The target is a Knr4/Smi1-like domain-containing protein from Haliscomenobacter: MNANLFVIHESSSRSEDVIQKLESVLTFKLPKDYVEFIIEFDKFNFLTLLIDPIPKVQSLDLYFSERMVIEEIFNLDTIEKIYFEEKFLDLQLIKKTGVLPIGTFLGSRDMIGLGFAEGNYDQIIFLDADQYPMSNEELEEFPNFGLNLEISFNEFISRAKEPDSLE

The starting binder is a nanobody: QVQLVQSGGGLVQAGGSLRLSCAASVRIDDLKVMGWYRQAPGKQRELVADIYRRSITEYADSGKGRFTISRDNAKNTVYLQMNRLKPEDTAVYYCHAQERYHFRDQAWGQGTQVTVSS

Folding the sequences together gives this model.
């Protein structure tokens, strides 16, 4: 992984506590490469990332097929804010979906998720904001939410680079 | 809950200009997106313009080249400058915003009438 693309901070015991707390509520182990990333970069600020083209995405001609811009991958402070302090996203519902939101697109409301269940483990999932379930009722309505991009977290993050410019 | 207070609007002659304002109850850097929708009589509410964090903007075709969205972080306010107005721009304009980490919920302003006479 190219560490020059991120603000690097020393990891702390708090990092492990937050991850353990998250895994405890989900009742699943999170993918190793994601956990290592969050622990090593637990204090990085919002980073805009340009992701090199992903083969599955190119075959589908999506709005981000040629230029995928990620606004941020959630750091530990943001994870605590979203899931534990403010509870903007419901971990009990997320547990049922098997997909953990881990970041956001720049210039849209969509998100990037990480599969943590047996069928989608360590796969990057595109989350359409209009179809991601926010309740049990919506989970029944949108059973096919998300698009598996067919790459691992490590492969996804290895495609990241600093953008030359934003438009 | 994010609260949005709109100002501006009114009656203007075709070819004229108006500036709409929308003040948020929170820092706009904490919002995912702010912008405007509009609804003409008998039509569905449609996007006019959005501004995301880092001032990334998106415009509907109907106003592209004539409308400019901008933000003032110090005032927690977003502006829509509408130039070369046409009678078909007549509508109620609604400010909208989404908190950065709420996936789908949006806040809406009270609405502001814009009327463009020929």
């Amino acid at each position: 992984m190219n560490a020059n693309l991120f603000v690097i901070h020393e990891s702390s015991s708090r990092s492990e506590d937050v991850i353990q707390k998250l895994e405890s509520v989900l009742t699943f182990k999170l993918p190793k490469d994601y956990v290592e990333f969050i622990i090593e970069f637990d204090k990085f600020n919002f980073l805009t990332l340009l992701i090199d083209p992903i083969p599955k995405v190119q075959s589908l001609d999506l709005y981000f097929s040629e230029r995928m811009v990620i606004e941020e991958i959630f750091n530990l402070d943001t994870i605590e804010k979203i899931y534990f302090e403010e509870k903007f996203l419901d971990l009990q519902l997320i547990k049922k979906t098997g997909v953990l939101p881990i970041g956001t697109f720049l210039g849209s409301r969509d998100m990037i998720g990480l599969g943590f269940a047996e069928g989608n483990y360590d796969q990057i999932i595109f989350l359409d904001a209009d179809q991601y379930p926010m309740s049990n009722e919506e989970l029944e309505e949108f059973p096919n939410f998300g698009l598996n991009l067919e790459i691992s977290f490590n492969e996804f993050i290895s495609r990241a680079k600093e953008p030359d410019s934003l438009e | 809950q994010v609260q949005l207070v709109q100002s501006g609007g009114g009656l203007v002659q075709a070819g004229g200009s108006l500036r709409l304002s929308c003040a948020a109850s929170v820092r706009i850097d904490d919002l995912k997106v702010m912008g405007w929708y509009r609804q003409a009589p008998g039509k569905q509410r449609e996007l006019v313009a959005d501004i995301y964090r880092r001032s990334i903007t998106e415009y509907a075709d109907s106003g592209k080249g004539r409308f400019t969205i901008s933000r003032d972080n110090a005032k927690n306010t977003v502006y829509l400058q509408m130039n070369r107005l046409k009678p078909e721009d007549t509508a109620v304009y609604y400010c909208h915003a989404q908190e950065r980490y709420h996936f789908r919920d949006q806040a809406w302003g009270q609405g502001t009438q814009v009327t463009v006479s020929s």

The target site combines an acidic pair (Glu71, Glu72), a loop from Leu106 to Arg109, and largely hydrophobic patches around Phe88 and Tyr132. The nanobody's binding loops CDR1 and CDR2 meet target Glu71 and the loop, while CDR3 covers the patches. Numbering is sequential along each chain and follows no antibody scheme. Every structure and effect on binding here is computed by a model rather than measured.

## Mutant 1: positions 58 and 100

The binder swaps are Glu58→Gly and Arg100→Asp. Glu58 in CDR2 only grazes target Gly107, while Arg100 in CDR3 forms a salt bridge with target Glu72.

Predicted affinity falls sharply, and no reliable complex emerges. An aspartate facing Glu72 would probably be repelled, though the glycine may also contribute. The starting design remains the current lead.

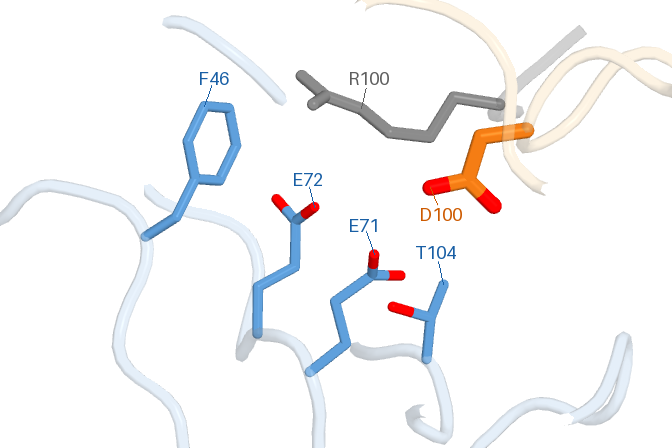
Arg100→Asp overlaid on the earlier pose near target Glu71 and Glu72, with the old side chain gray, the new one orange and target residues blue. These views use one predicted model apiece and draw its polar contacts as dashes; the description keeps to bonds found in a majority of the models.

## Mutant 2: positions 52, 103 and 104

This mutant combines Tyr52→Thr, Phe103→Tyr and Arg104→Tyr. Tyr52 lies against target Gly107 and Ser108. Phe103 nestles among target Leu89, Met111, Leu127, Ala129, Tyr132 and Met134, and Arg104 touches Met134 and pairs with target Glu138.

It is a much poorer predicted binder and cannot be placed with confidence. A buried hydroxyl, a lost salt bridge and a missing ring at 52 are all plausible causes.

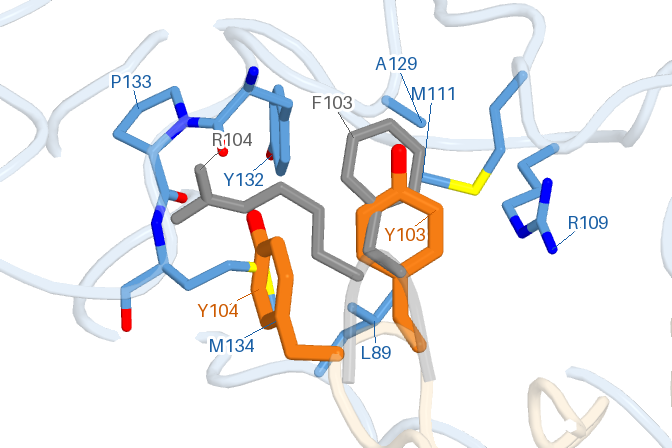
Phe103→Tyr and Arg104→Tyr overlaid on the earlier pose, near target Met111, Tyr132 and Met134.

## Mutant 3: positions 54 and 103

Arg54→Leu replaces a CDR2 residue that just brushes target Thr48 and Leu166, and Phe103→Met replaces the ring in the hydrophobic pocket.

The pair is predicted to strengthen binding and becomes the current lead. Leu54 rests against target Leu106. Met103 keeps target Met111, Ala129 and Tyr132 as neighbors and gains a backbone hydrogen bond to target Arg109. Either the new nonpolar contact or methionine's flexibility could explain the gain.

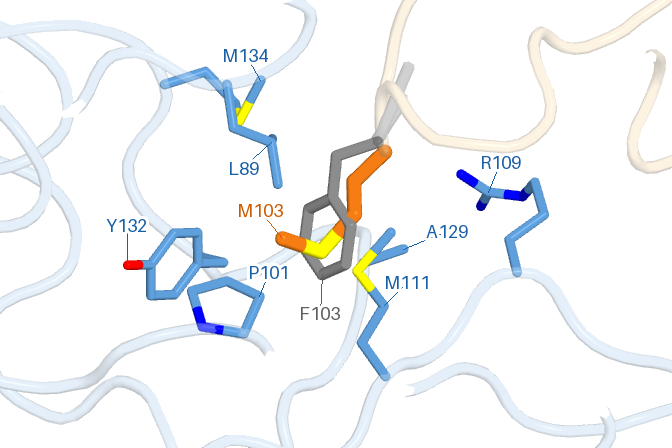
Phe103→Met among target Arg109, Met111, Ala129 and Tyr132.

## Mutant 4: positions 54, 99 and 102

Next come Leu54→Ser, Glu99→Leu and His102→Tyr. Leu54 contacts target Leu106, Glu99 and His102 both touch target Phe88, and His102 also reaches target Met134.

The mutant is far inferior by the score, with no dependable structure to inspect. Serine probably gives up the leucine contact, and tyrosine may crowd Phe88.

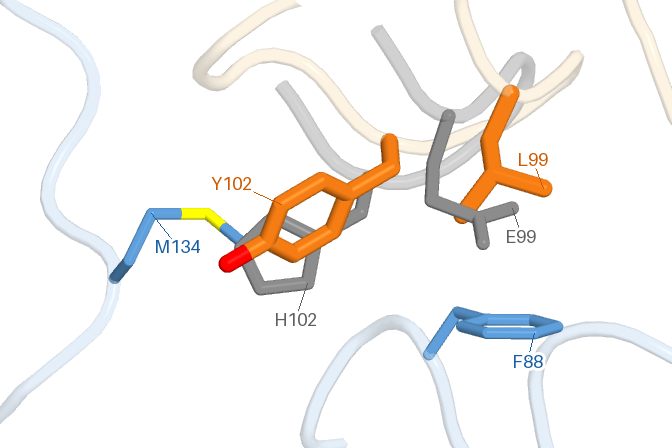
His102→Tyr and Glu99→Leu beside target Phe88 and Met134.

## Mutant 5: positions 32 and 99

Here Lys32→Arg accompanies Glu99→Leu. Lys32 in CDR1 pairs with target Glu71, hydrogen-bonds to the backbone of target Phe105 and Ser108, and leans on target Arg109. Glu99 touches target Phe88.

Predicted affinity drops steeply. Arg32 bonds instead to the backbone of target Arg109 and Asp110, abandoning the salt bridge. Leu99 hardly reaches Phe88, and binder Tyr101 loses its packing against target Glu72. Arginine's larger head may not fit where the lysine amine sits.

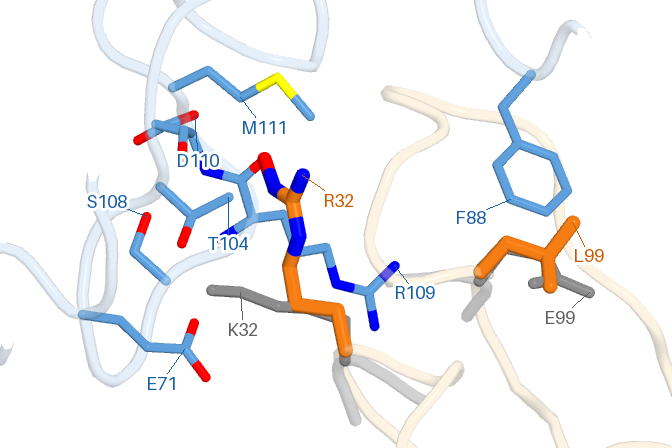
Lys32→Arg and Glu99→Leu with target Glu71, Phe88, Arg109 and Asp110.

## Mutant 6: positions 32 and 52

Lys32→Thr alters the same polar network, and Tyr52→Lys replaces the ring lying over target Gly107 and Ser108.

Together they are predicted to weaken binding. Thr32 touches Gly107 and Ser108 but makes none of lysine's polar bonds, presumably because it is too short. Lys52 covers only Gly107.

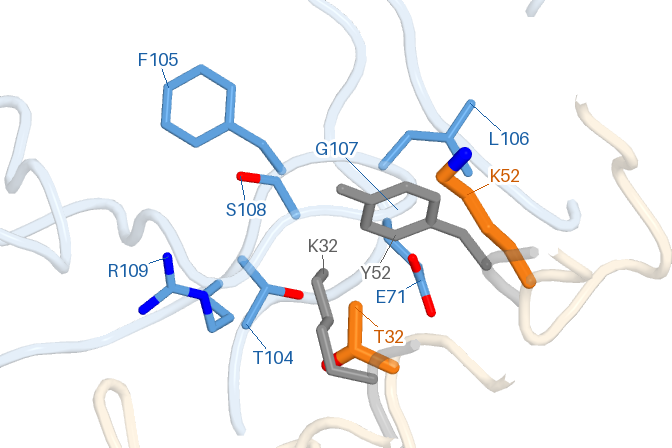
Lys32→Thr and Tyr52→Lys near target Glu71, Gly107 and Ser108.

## Mutant 7: positions 32 and 104

The swaps are Lys32→Leu and Arg104→Leu. Lys32 links target Glu71 to the loop. Arg104 pairs with target Glu138, bonds to the backbone of target Ala129 and Tyr132, and touches target Asp130 and Met134.

This is a far poorer predicted binder, and its placement is uncertain. Leucine's side chain offers neither charge nor hydrogen bonds, so both polar anchors are probably lost.

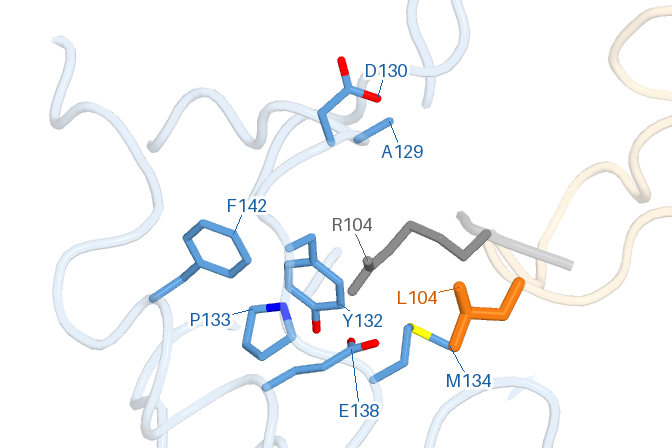
Arg104→Leu near target Ala129, Tyr132 and Glu138.

## Mutant 8: positions 58 and 102

Glu58→Lys changes a residue with no lasting target contact, and His102→Met changes one that touches target Phe88 and Met134.

Predicted affinity rises, and both swaps join the current lead. Lys58 hydrogen-bonds to the backbone of target Gly107, and Met102 lies against Phe88. Elsewhere, binder Arg104 gains packing with target Ala129, while binder Arg53 loses packing with target Glu71. The benefit may come from the new hydrogen bond, from a nonpolar partner for Phe88, or from both.

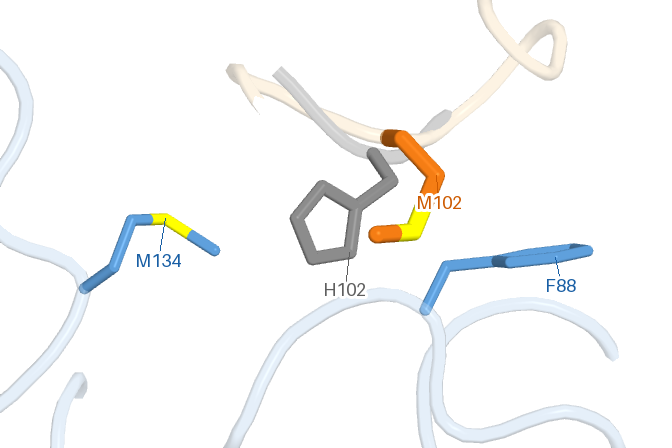
His102→Met beside target Phe88 and Met134.

## Mutant 9: positions 32 and 54

Lys32→Arg returns, now with Leu54→Val. In the current lead, Lys32 bonds to the backbone of target Ser108 and touches target Arg109, while Leu54 meets target Leu106.

By the score, the mutant is inferior. Yet Val54 still reaches Leu106, and Arg32 adds contact with target Thr104 and bonds to the backbone of target Arg109 and Asp110. The contacts do not explain the decline.

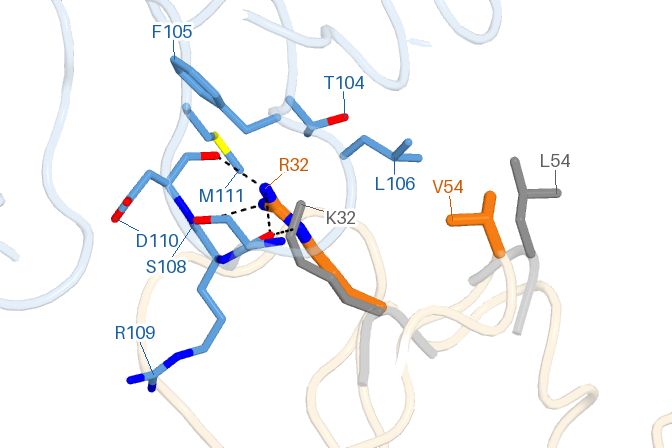
Lys32→Arg and Leu54→Val with target Thr104, Leu106, Arg109 and Asp110.

## Mutant 10: positions 53 and 106

This mutant carries Arg53→Lys and Gln106→Tyr. Arg53 in CDR2 forms a salt bridge with target Glu71, and Gln106 in CDR3 skims target Arg109.

Predicted affinity falls. Lys53 keeps the bridge, while Tyr106 finds no stable partner. Arginine's broader charged group may suit Glu71 better, but the contacts give no clear cause.

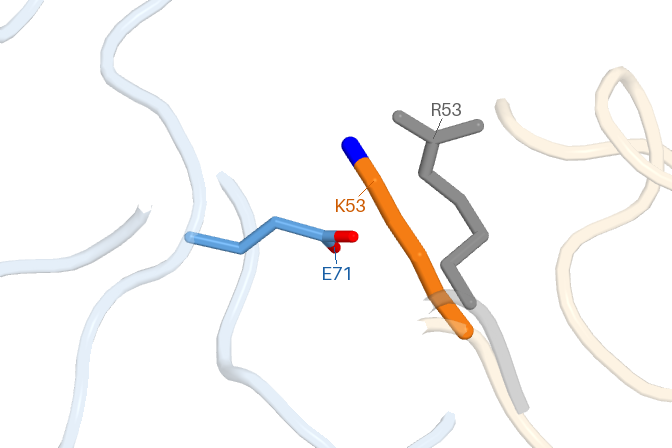
Arg53→Lys facing target Glu71.

## Mutant 11: positions 33, 58 and 101

Val33→Pro, Lys58→Gly and Tyr101→Phe arrive together. Val33 lightly touches target Arg109, and Lys58 bonds to the backbone of target Gly107. Tyr101 hydrogen-bonds to target Glu72 and sits against target Phe74, Thr78, Ile82 and Phe88.

The swaps are predicted to weaken binding greatly, leaving no trustworthy arrangement of the chains. Phenylalanine lacks the hydroxyl, glycine lacks the amine, and proline may distort the backbone beside binder Lys32. Any of these could be responsible.

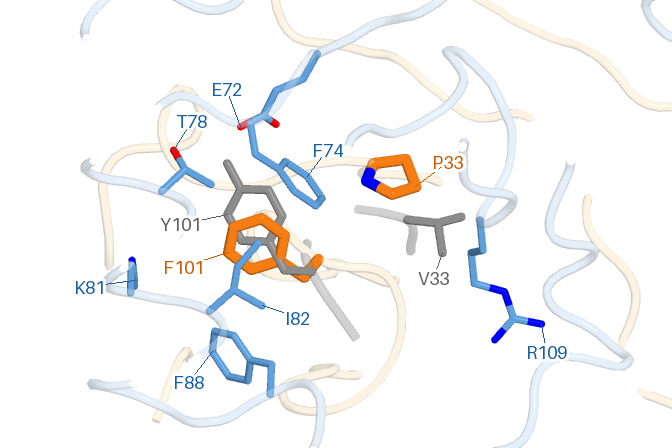
Tyr101→Phe and Val33→Pro with target Glu72, Phe74, Phe88 and Arg109.

## Mutant 12: positions 53 and 105

Arg53→Met replaces a salt-bridge partner of target Glu71, and Asp105→Tyr replaces a residue in faint contact with target Met134.

The result is a poorer predicted binder. Met53 only grazes target Glu71 and Leu106, and Tyr105 makes no persistent contact. The lost charge pair is the likeliest cause.

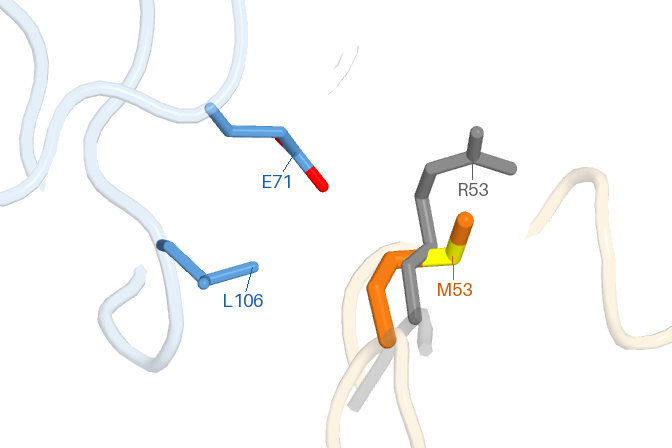
Arg53→Met near target Glu71 and Leu106.

## Mutant 13: positions 99 and 105

Glu99→Ile and Asp105→Gln each remove an acid from CDR3. Glu99 lies against target Phe88, and Asp105 scarcely reaches target Met134.

This pair proves inferior by the score. Ile99 still touches Phe88, Gln105 has no settled partner, and binder Met103 loses a contact that the current lead makes with target Leu127. A shift in CDR3's shape could account for this.

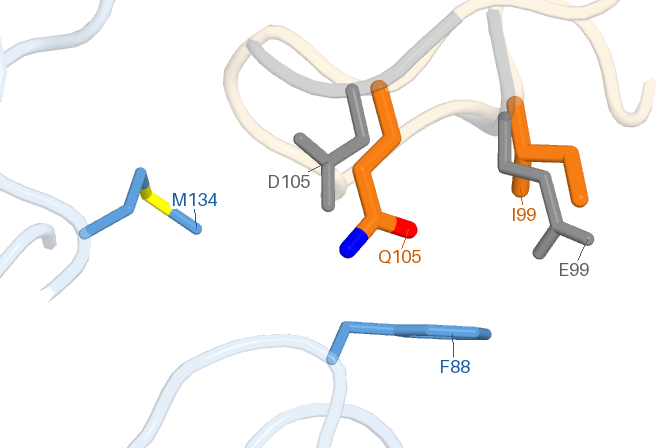
Glu99→Ile and Asp105→Gln with target Phe88 and Met134.

## Mutant 14: positions 52, 56 and 98

The swaps are Tyr52→Phe, Ile56→Val and Gln98→Leu. All face the target loop: Tyr52 covers its Gly107 and Ser108, Ile56 touches its Leu106 and Gly107, and Gln98 hydrogen-bonds to its Arg109.

The mutant is a better predicted binder and takes over as the current lead. Phe52 and Val56 keep the same neighbors, and Leu98 lies against Arg109 without the hydrogen bond. Binder Arg53 regains packing with target Glu71, and binder Met103's backbone bond to Arg109 reappears. Nonpolar cover seems to suit this loop, although no swap can be credited alone.

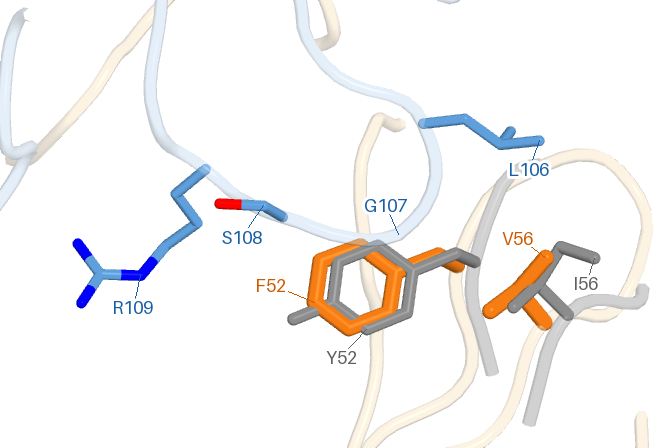
Tyr52→Phe and Ile56→Val along target Leu106, Gly107, Ser108 and Arg109.

## Mutant 15: positions 28, 55 and 106

This mutant combines Ile28→Leu, Ser55→Gly and Gln106→Phe. Neither Ile28 nor Ser55 holds a steady contact, and Gln106 only brushes target Arg109.

Predicted affinity rises, and all three swaps are kept. Leu28 and Gly55 stay off the interface, while Phe106 settles against Arg109. Binder Leu54 now touches target Glu71, and binder Arg104 bonds to the backbone of target Asp130, though binder Arg53 and Arg104 lose some packing. An aromatic ring against arginine is often favorable, but tyrosine here made no such contact in mutant 10, so the surrounding swaps may matter.

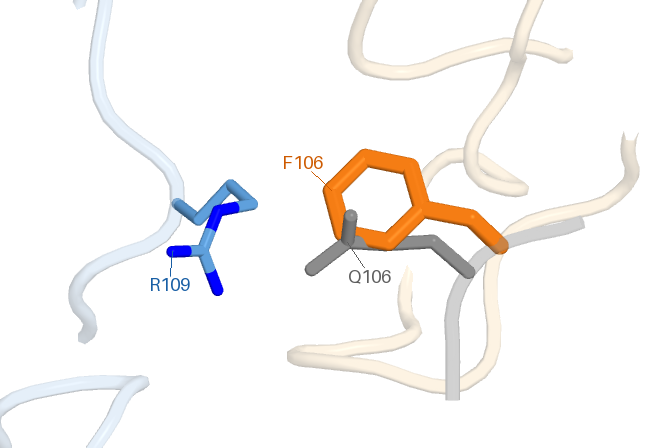
Gln106→Phe beside target Arg109.

## What the target wants

Mutant 15 is the best design overall, a far better predicted binder than the start, with a confidently modelled interface: QVQLVQSGGGLVQAGGSLRLSCAASVRLDDLKVMGWYRQAPGKQRELVADIFRLGVTKYADSGKGRFTISRDNAKNTVYLQMNRLKPEDTAVYYCHALERYMMRDFAWGQGTQVTVSS

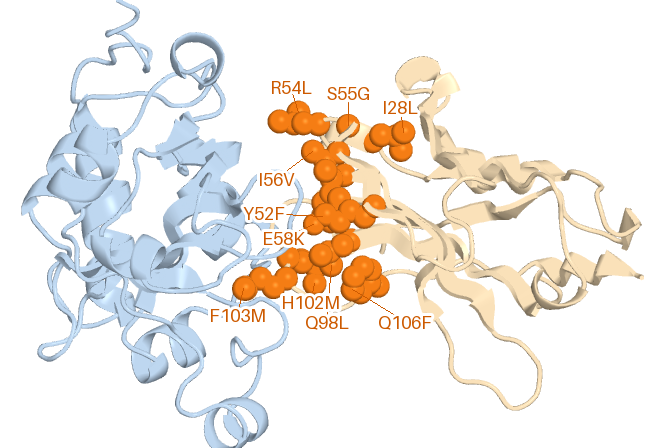
The final complex, with the target pale blue, the binder pale orange and side chains that differ from the start as orange spheres.

The predictions favor positive side chains opposite the target's acids: binder Lys32 and Arg53 at Glu71, Arg100 at Glu72, and Arg104 at Glu138. Binder Lys32, Lys58 and Arg104 also donate hydrogen bonds to target backbone, and Tyr101 combines a bond to target Glu72 with broad packing.

Between these anchors, they favor nonpolar side chains. Binder Phe52, Leu54 and Val56 cover the target loop, and Leu98 and Phe106 lie against its Arg109. Flexible methionines at binder positions 102 and 103 meet target Phe88 and the pocket around target Met111, respectively.

The predictions argue against removing or reversing the anchoring charges, and even against exchanging lysine and arginine at 32 or 53. Mutants with an aliphatic residue at 99, glycine at 58 or a replacement for Asp105 also fare worse. Because every swap comes with others, these preferences are inferences from combinations.